# A helical minibinder against a Nocardia RRP8 family methyltransferase

The surface that the binder covers on this Nocardia RRP8 family class I SAM-dependent methyltransferase is built mostly from loops, which mix aromatic and aliphatic side chains with charged groups and exposed backbone. The 69-residue minibinder lays two helices across it. Every structure and every verdict on binding here comes from computation, not experiment.

Target sequence: MTEDPSEWHRYHDLYSQARQSWEVVPAYEFADWLNQRRRSCVVADLGCGQMLLADRVTADHTILAFDHVAIDERVTVCDIAEVPLDDASVDIAVLCLALMGRNHLDYLREAHRILPVDGFLWLCEPTSSIGDDEQRLGEVLAEYGFELHRARPAGQFMFVRAIKSDRVPGDTTTPIKLRTG

Starting binder sequence: MSRREKLTAKEIQELMWKFAEESNEMLDKMKEIGDKNSKEYKRYKRLWQKYYFRFKVAIAVLEEMMAKQ

This is the structural model for those sequences.
Amino acid sequence: MTEDPSEWHRYHDLYSQARQSWEVVPAYEFADWLNQRRRSCVVADLGCGQMLLADRVTADHTILAFDHVAIDERVTVCDIAEVPLDDASVDIAVLCLALMGRNHLDYLREAHRILPVDGFLWLCEPTSSIGDDEQRLGEVLAEYGFELHRARPAGQFMFVRAIKSDRVPGDTTTPIKLRTG
Amino acid sequence: MSRREKLTAKEIQELMWKFAEESNEMLDKMKEIGDKNSKEYKRYKRLWQKYYFRFKVAIAVLEEMMAKQ
Repeated sequence: MTEDPSEWHRYHDLYSQARQSWEVVPAYEFADWLNQRRRSCVVADLGCGQMLLADRVTADHTILAFDHVAIDERVTVCDIAEVPLDDASVDIAVLCLALMGRNHLDYLREAHRILPVDGFLWLCEPTSSIGDDEQRLGEVLAEYGFELHRARPAGQFMFVRAIKSDRVPGDTTTPIKLRTG
Repeated sequence: MSRREKLTAKEIQELMWKFAEESNEMLDKMKEIGDKNSKEYKRYKRLWQKYYFRFKVAIAVLEEMMAKQ
């Protein structure tokens, strides 16, 4: 029972490319960081999907999970531009693969509302979507009231950590994504 | 009863982007209509939710494929 050698090589190449393309699971990167913190945090997972973040976190944190649709029954279904949380009520807001829509700026504004000054915004998007220009990313985030703390590429994704500043956000529509498609 | 051939990670990523674009087209129509109480707006919102759901499932499948490696 002999397979065509070119077919075997093709399968092997596909596996290699797939692994390189998704070398990290974005939600796991955030969960692993949370598991190393000594202080319990209240975390809003905005656009939580199947809740990988909540499933992986083992440290004593509170994960509040929101999405427009529920893949998991634990999800609070709402418009993530208008979550049922008070102003400045969470320590960390997570937008993990959540900025696909042309209305994604509303999600940045909502994350800003629910965070106190010095609260963290955690964001992950494909590098092809938001670029690798850290200066540009910092300038755009500043218009929304965030100071860029770190931007790190990993696999095909850009991981962004920002801090809510005491600066009042402008009336801006400057997009963070290079294109919306 | 035939068995569905499983998609590769690359094919699922392409579907992910397709569903994102389709959902954005529905957002554009909702924005053009404006009146959130109109029947037309609500129709496009339901279509938007459908494509958004497909987008989220595609991401979930990709996450599961990578988590198993």

Each design is compared with its parent, the best design up to that point. Mutated positions always belong to the binder.

## Asparagine in place of Tyr52 and glutamine in place of Ala60

On the second helix, Tyr52 hydrogen-bonds to the target's Asp67 and rests against His68, Val69 and Met100, while Ala60 meets target Gln50 through packing and a backbone hydrogen bond. If both mutations are applied, binding is predicted to fall sharply. No reliable complex emerges. Losing the aromatic ring or crowding Gln50 could each be responsible.

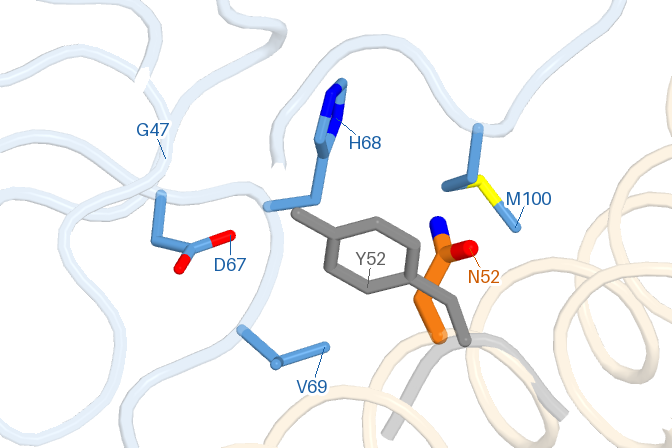
Asparagine (orange) in place of Tyr52 (gray), with target residues including Asp67, His68 and Val69 in blue. Throughout, dashed lines are the polar contacts of just the one model drawn; a bond that most other predictions lack is treated as absent in the text.

## Arginine in place of Asn24 and leucine in place of Phe53

Asn24, on the first helix, hydrogen-bonds to the backbone of target Met100 and Arg102; Phe53, on the second, touches target Val69. For predicted binding, the pair is strongly detrimental, and the binder's placement becomes uncertain. Arginine may fit poorly where a short amide meets backbone beside a positive charge, but the leucine could also contribute.

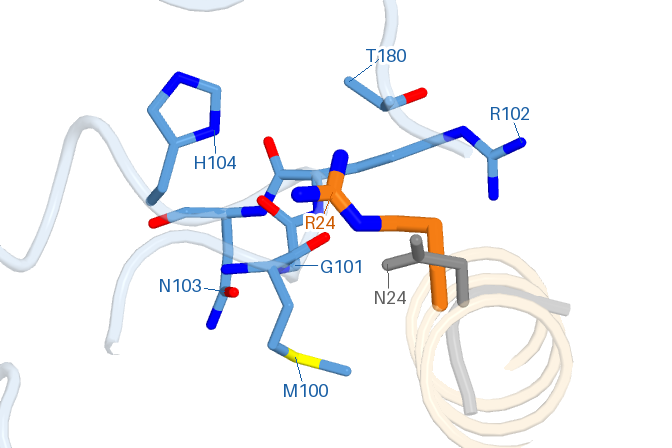
Arginine in place of Asn24, beside target Met100, Gly101 and Arg102.

## Tyrosine in place of Ala9

Ala9, early in the first helix, makes no consistent contact with the target. With tyrosine here, predicted binding comes out weaker than for the parent. The model settles on no dependable arrangement, so contacts cannot explain the loss.

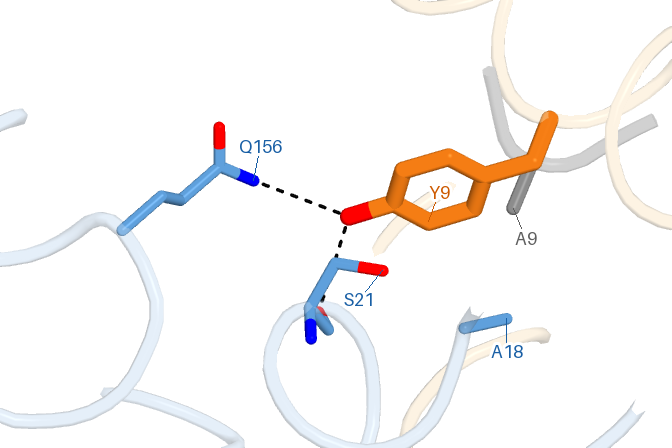
Tyrosine in place of Ala9, near target Ala18, Ser21 and Gln156.

## Glycine in place of Ala60

This mutation removes the methyl group that sits against target Gln50. Modelled binding deteriorates greatly, and no trustworthy complex forms. Glycine retains the backbone groups for hydrogen bonding, so the likelier costs are lost packing and a more flexible helix.

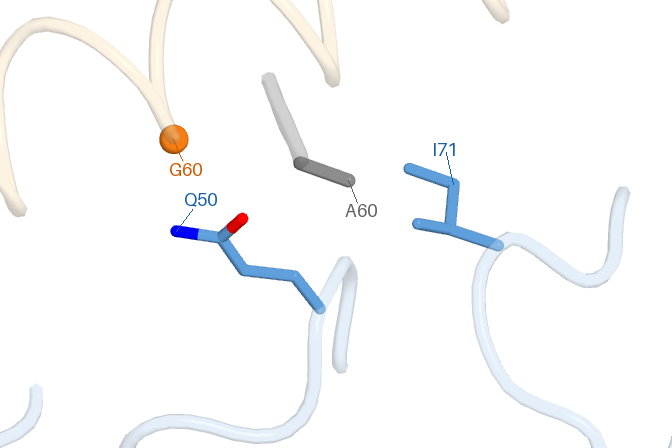
Glycine in place of Ala60, with target Gln50 and Ile71.

## Valine in place of Leu62

Leu62, on the second helix, leans against the target's Trp22. Relative to the parent, valine is likely detrimental to binding. The complex is too uncertain to interpret, but valine is shorter and less suited to helices, and may cover the indole ring poorly.

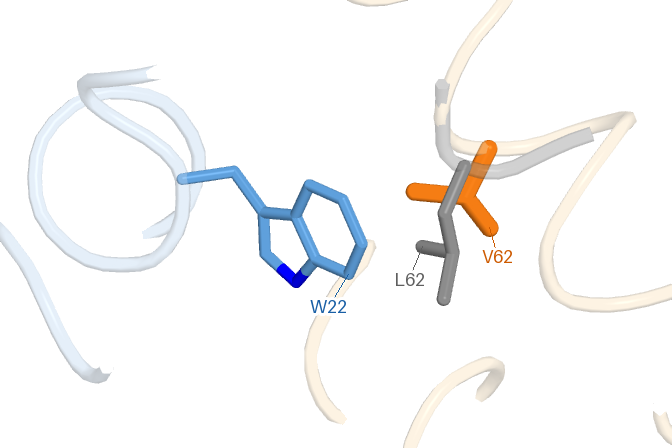
Valine in place of Leu62, beside target Trp22.

## Asparagine in place of Leu62

Here the leucine facing target Trp22 gives way to a polar residue of similar size. Binding is expected to drop steeply, again without a credible placement. Valine's smaller penalty suggests that hydrophobic character matters here, with leucine's shape adding to it.

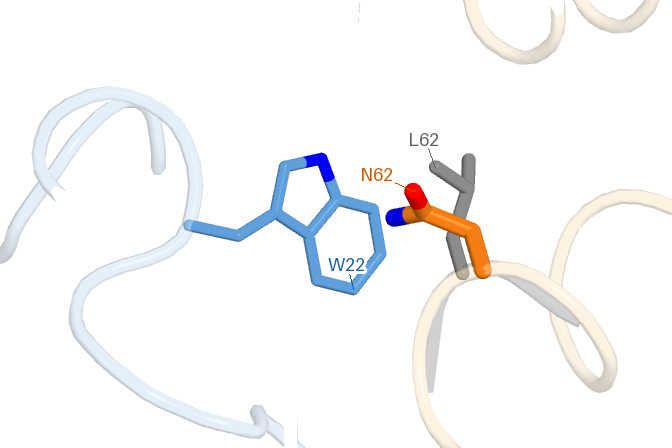
Asparagine in place of Leu62, beside target Trp22.

## Proline in place of Asp28

Asp28, within the first helix, forms a salt bridge with target Arg102. For computed binding, proline is highly detrimental, leaving no well-defined complex. It removes both the negative charge and a backbone hydrogen-bond donor, so helix distortion may matter as much as the lost bridge. The starting design remains the parent.

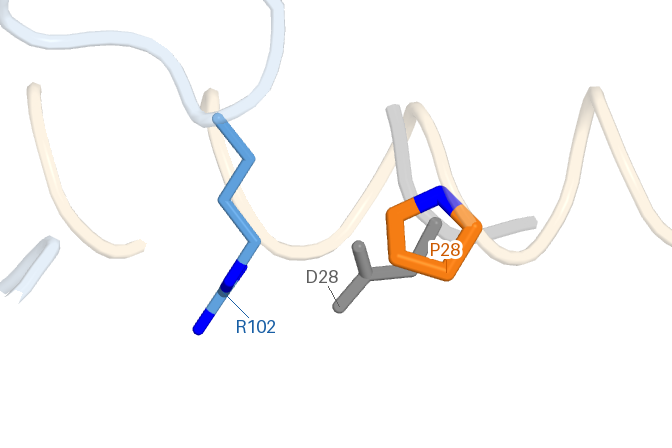
Proline in place of Asp28, next to target Arg102.

## Asparagine in place of Ala20 and glutamine in place of Leu27

On the first helix, Ala20 contacts target Met100, and Leu27 only grazes target Arg102 and Asn103. With both mutations, predicted binding comes out stronger, and this design becomes the parent. The new residues keep much the same contacts, while the binder moves and brings its Phe53 against target Glu3. Amides may suit this polar loop, though neither mutation can be credited alone.

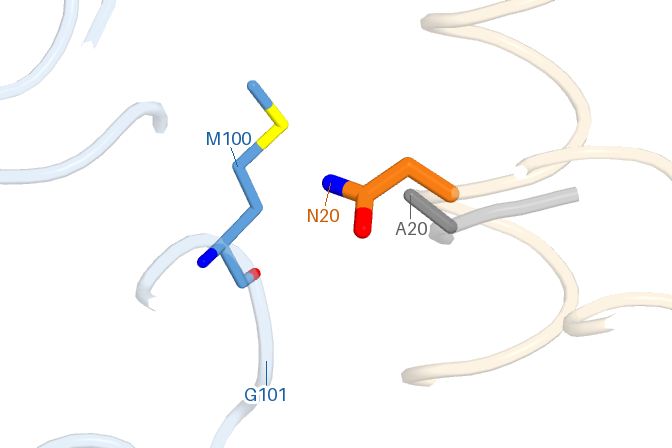
Asparagine in place of Ala20, with target Met100 and Gly101.

## Asparagine in place of Lys31

Lys31, farther along the first helix, has no lasting target contact. After the mutation, modelled binding improves greatly, and the asparagine is carried forward. Asn31 hydrogen-bonds to target Asn103. The binder resettles, drawing its Gln27 against target Arg102 and Asn103 and its Phe53 away from target Glu3. The paired amides probably secure this end of the helix, and removing a positive charge near Arg102 may help.

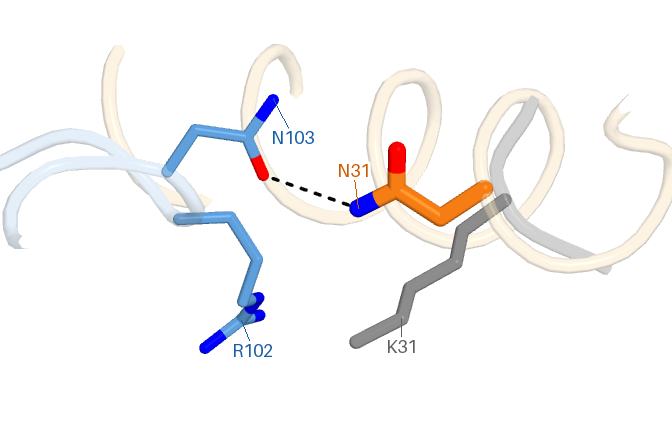
Asparagine in place of Lys31, with target Arg102 and Asn103.

## Alanine in place of Met66

Met66, late in the second helix, lies against target Trp22. Alanine is likely beneficial for binding relative to the parent, and it is retained. Ala66 still touches the tryptophan. As the binder adjusts, its Ala9 reaches target Ser21 and its Glu63 leaves target Val25. A small, helix-favoring side chain may let the binder sit more comfortably against this loop.

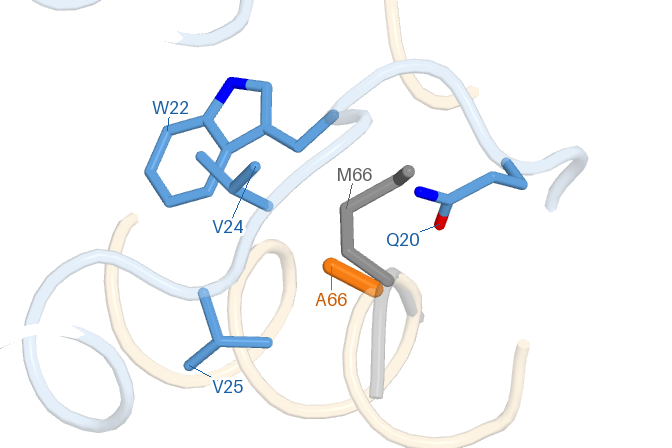
Alanine in place of Met66, near target Trp22, Val24 and Val25.

## Tyrosine in place of Ala9 in the current parent

Ala9 now touches target Ser21. If tyrosine is introduced here, binding is predicted to stay flat, so alanine remains. In a shifted complex, Tyr9 contacts target Ser21 and Trp22 and hydrogen-bonds to the latter's backbone, yet these contacts bring no net gain. The same mutation was unfavorable in the starting design, suggesting that its tolerance depends on the rest of the interface.

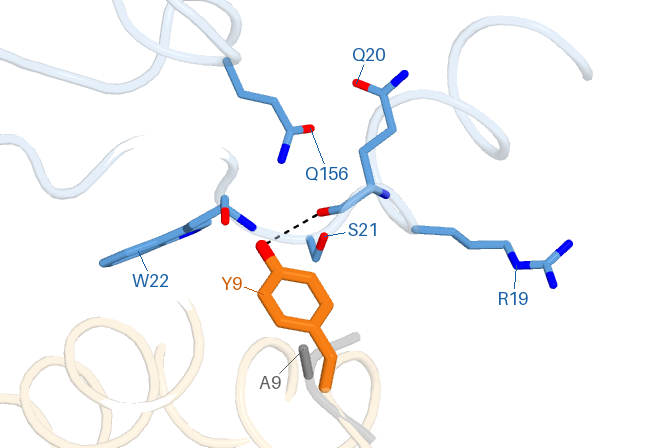
Tyrosine in place of Ala9, with target Ser21, Trp22 and Gln156.

## Tyrosine in place of Met65

Met65, on the second helix, rests against target Tyr15. For predicted binding, tyrosine is neutral, and it is not adopted. The binder moves and Tyr65 finds no stable partner, which suggests that the methionine contact contributes little.

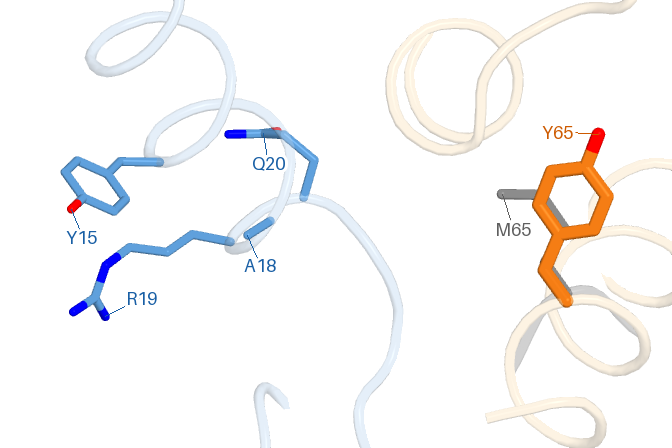
Tyrosine in place of Met65, near target Tyr15, Ala18 and Arg19.

## Methionine in place of Gln69

Gln69, the binder's last residue, lies beyond the second helix with no regular target contact. With methionine, computed binding comes out about equal to the parent's, and the parent stands. Met69 only brushes target Ser21 and Trp22, probably burying too little surface to matter.

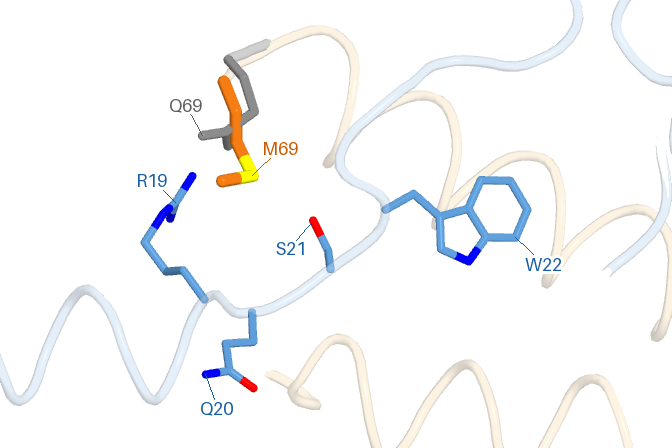
Methionine in place of Gln69, near target Ser21 and Trp22.

## Leucine in place of Asn31 and isoleucine in place of Ala66

Asn31 hydrogen-bonds to target Asn103, and Ala66 touches target Trp22. After both mutations, modelled binding deteriorates greatly, and the pair is discarded. Leu31 makes no persistent contact, whereas Ile66 spreads across target Trp22, Glu23, Val24 and Val25. The binder is displaced: its Glu63 regains target Val25, but its Ala9 loses target Ser21 and its Gln27 loses target Asn103. The missing hydrogen bond, the added bulk or both may be responsible; broader contact at position 66 does not rescue the design.

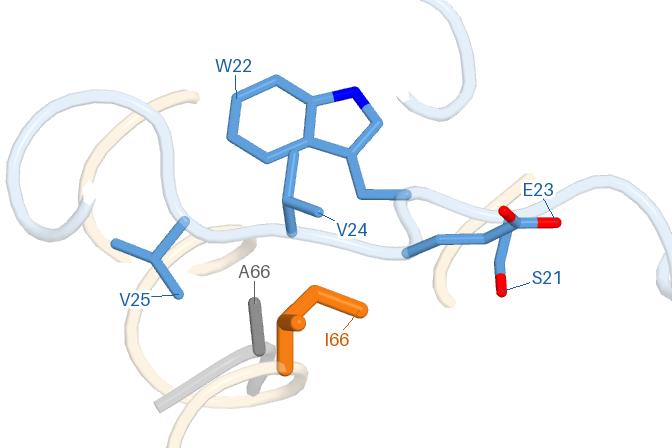
Isoleucine in place of Ala66, with target Trp22, Glu23, Val24 and Val25.

## Serine in place of Gln69

The terminal glutamine, still without a firm partner, gives way to a smaller polar residue. Serine is likely neutral for binding and is not kept. It just skims target Trp22, while a change in placement brings binder Gln49 against target Val69. As with methionine, the terminus seems too peripheral to matter.

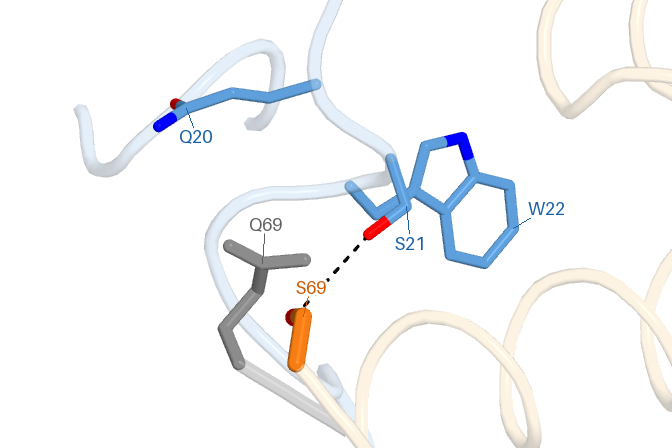
Serine in place of Gln69, near target Gln20, Ser21 and Trp22.

## Glutamate in place of Arg4

Arg4, in the segment before the first helix, makes only glancing contact with target Leu14. If its charge is reversed, binding is expected to stay level, and the parent is unchanged. Glu4 holds no contact with the target, consistent with a position outside the main interface.

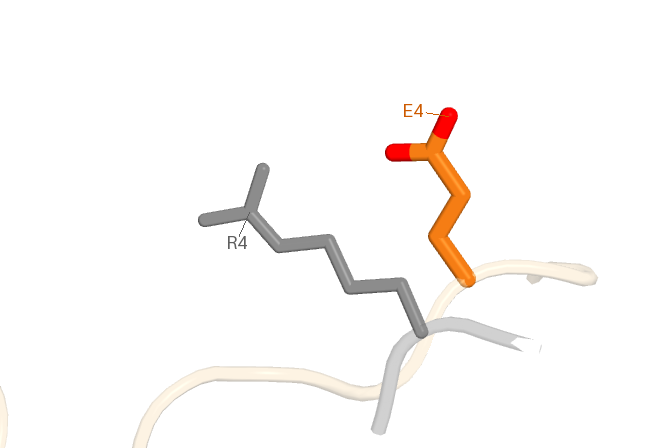
Glutamate in place of Arg4, with no target residue close enough to be drawn.

## The final design and what the target favors

The best design carries asparagine in place of Ala20, glutamine in place of Leu27, asparagine in place of Lys31 and alanine in place of Met66. It is predicted to bind far better than the starting design, with a confidently modelled interface.

Final binder sequence: MSRREKLTAKEIQELMWKFNEESNEMQDKMNEIGDKNSKEYKRYKRLWQKYYFRFKVAIAVLEEMAAKQ

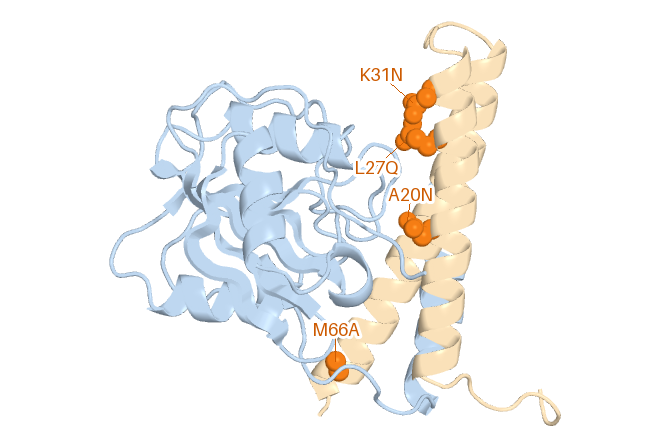
The final complex, with the target in pale blue, the binder in pale orange and the side chains that differ from the start as orange spheres.

Along the first helix, the predictions favor amides and an acid facing the target loop from Met100 to Asn103. In the final model, binder Asn20 and Asn24 hydrogen-bond to its backbone, Gln27 lies against it, Asp28 pairs with Arg102 and Asn31 bonds to Asn103. Asn31 has the clearest support, having brought a large predicted gain alone.

On the second helix, the predictions favor leucine at 62 and a small residue at 66, both against target Trp22, and alanine at 60 against target Gln50. Binder Tyr52 and Lys56 engage target Asp67, and binder Gln13 hydrogen-bonds to target Trp22 and Gln156, although none was varied alone.

The models argue against proline at 28, glycine at 60, and valine or especially asparagine at 62. Mutations at 24, 52 and 53, like leucine at 31 and isoleucine at 66, fare badly in pairs and warrant caution. Positions 4, 65 and 69 tolerate the substitutions tried, and tyrosine at 9 is neutral at best, so added contact at these edges offers no predicted advantage.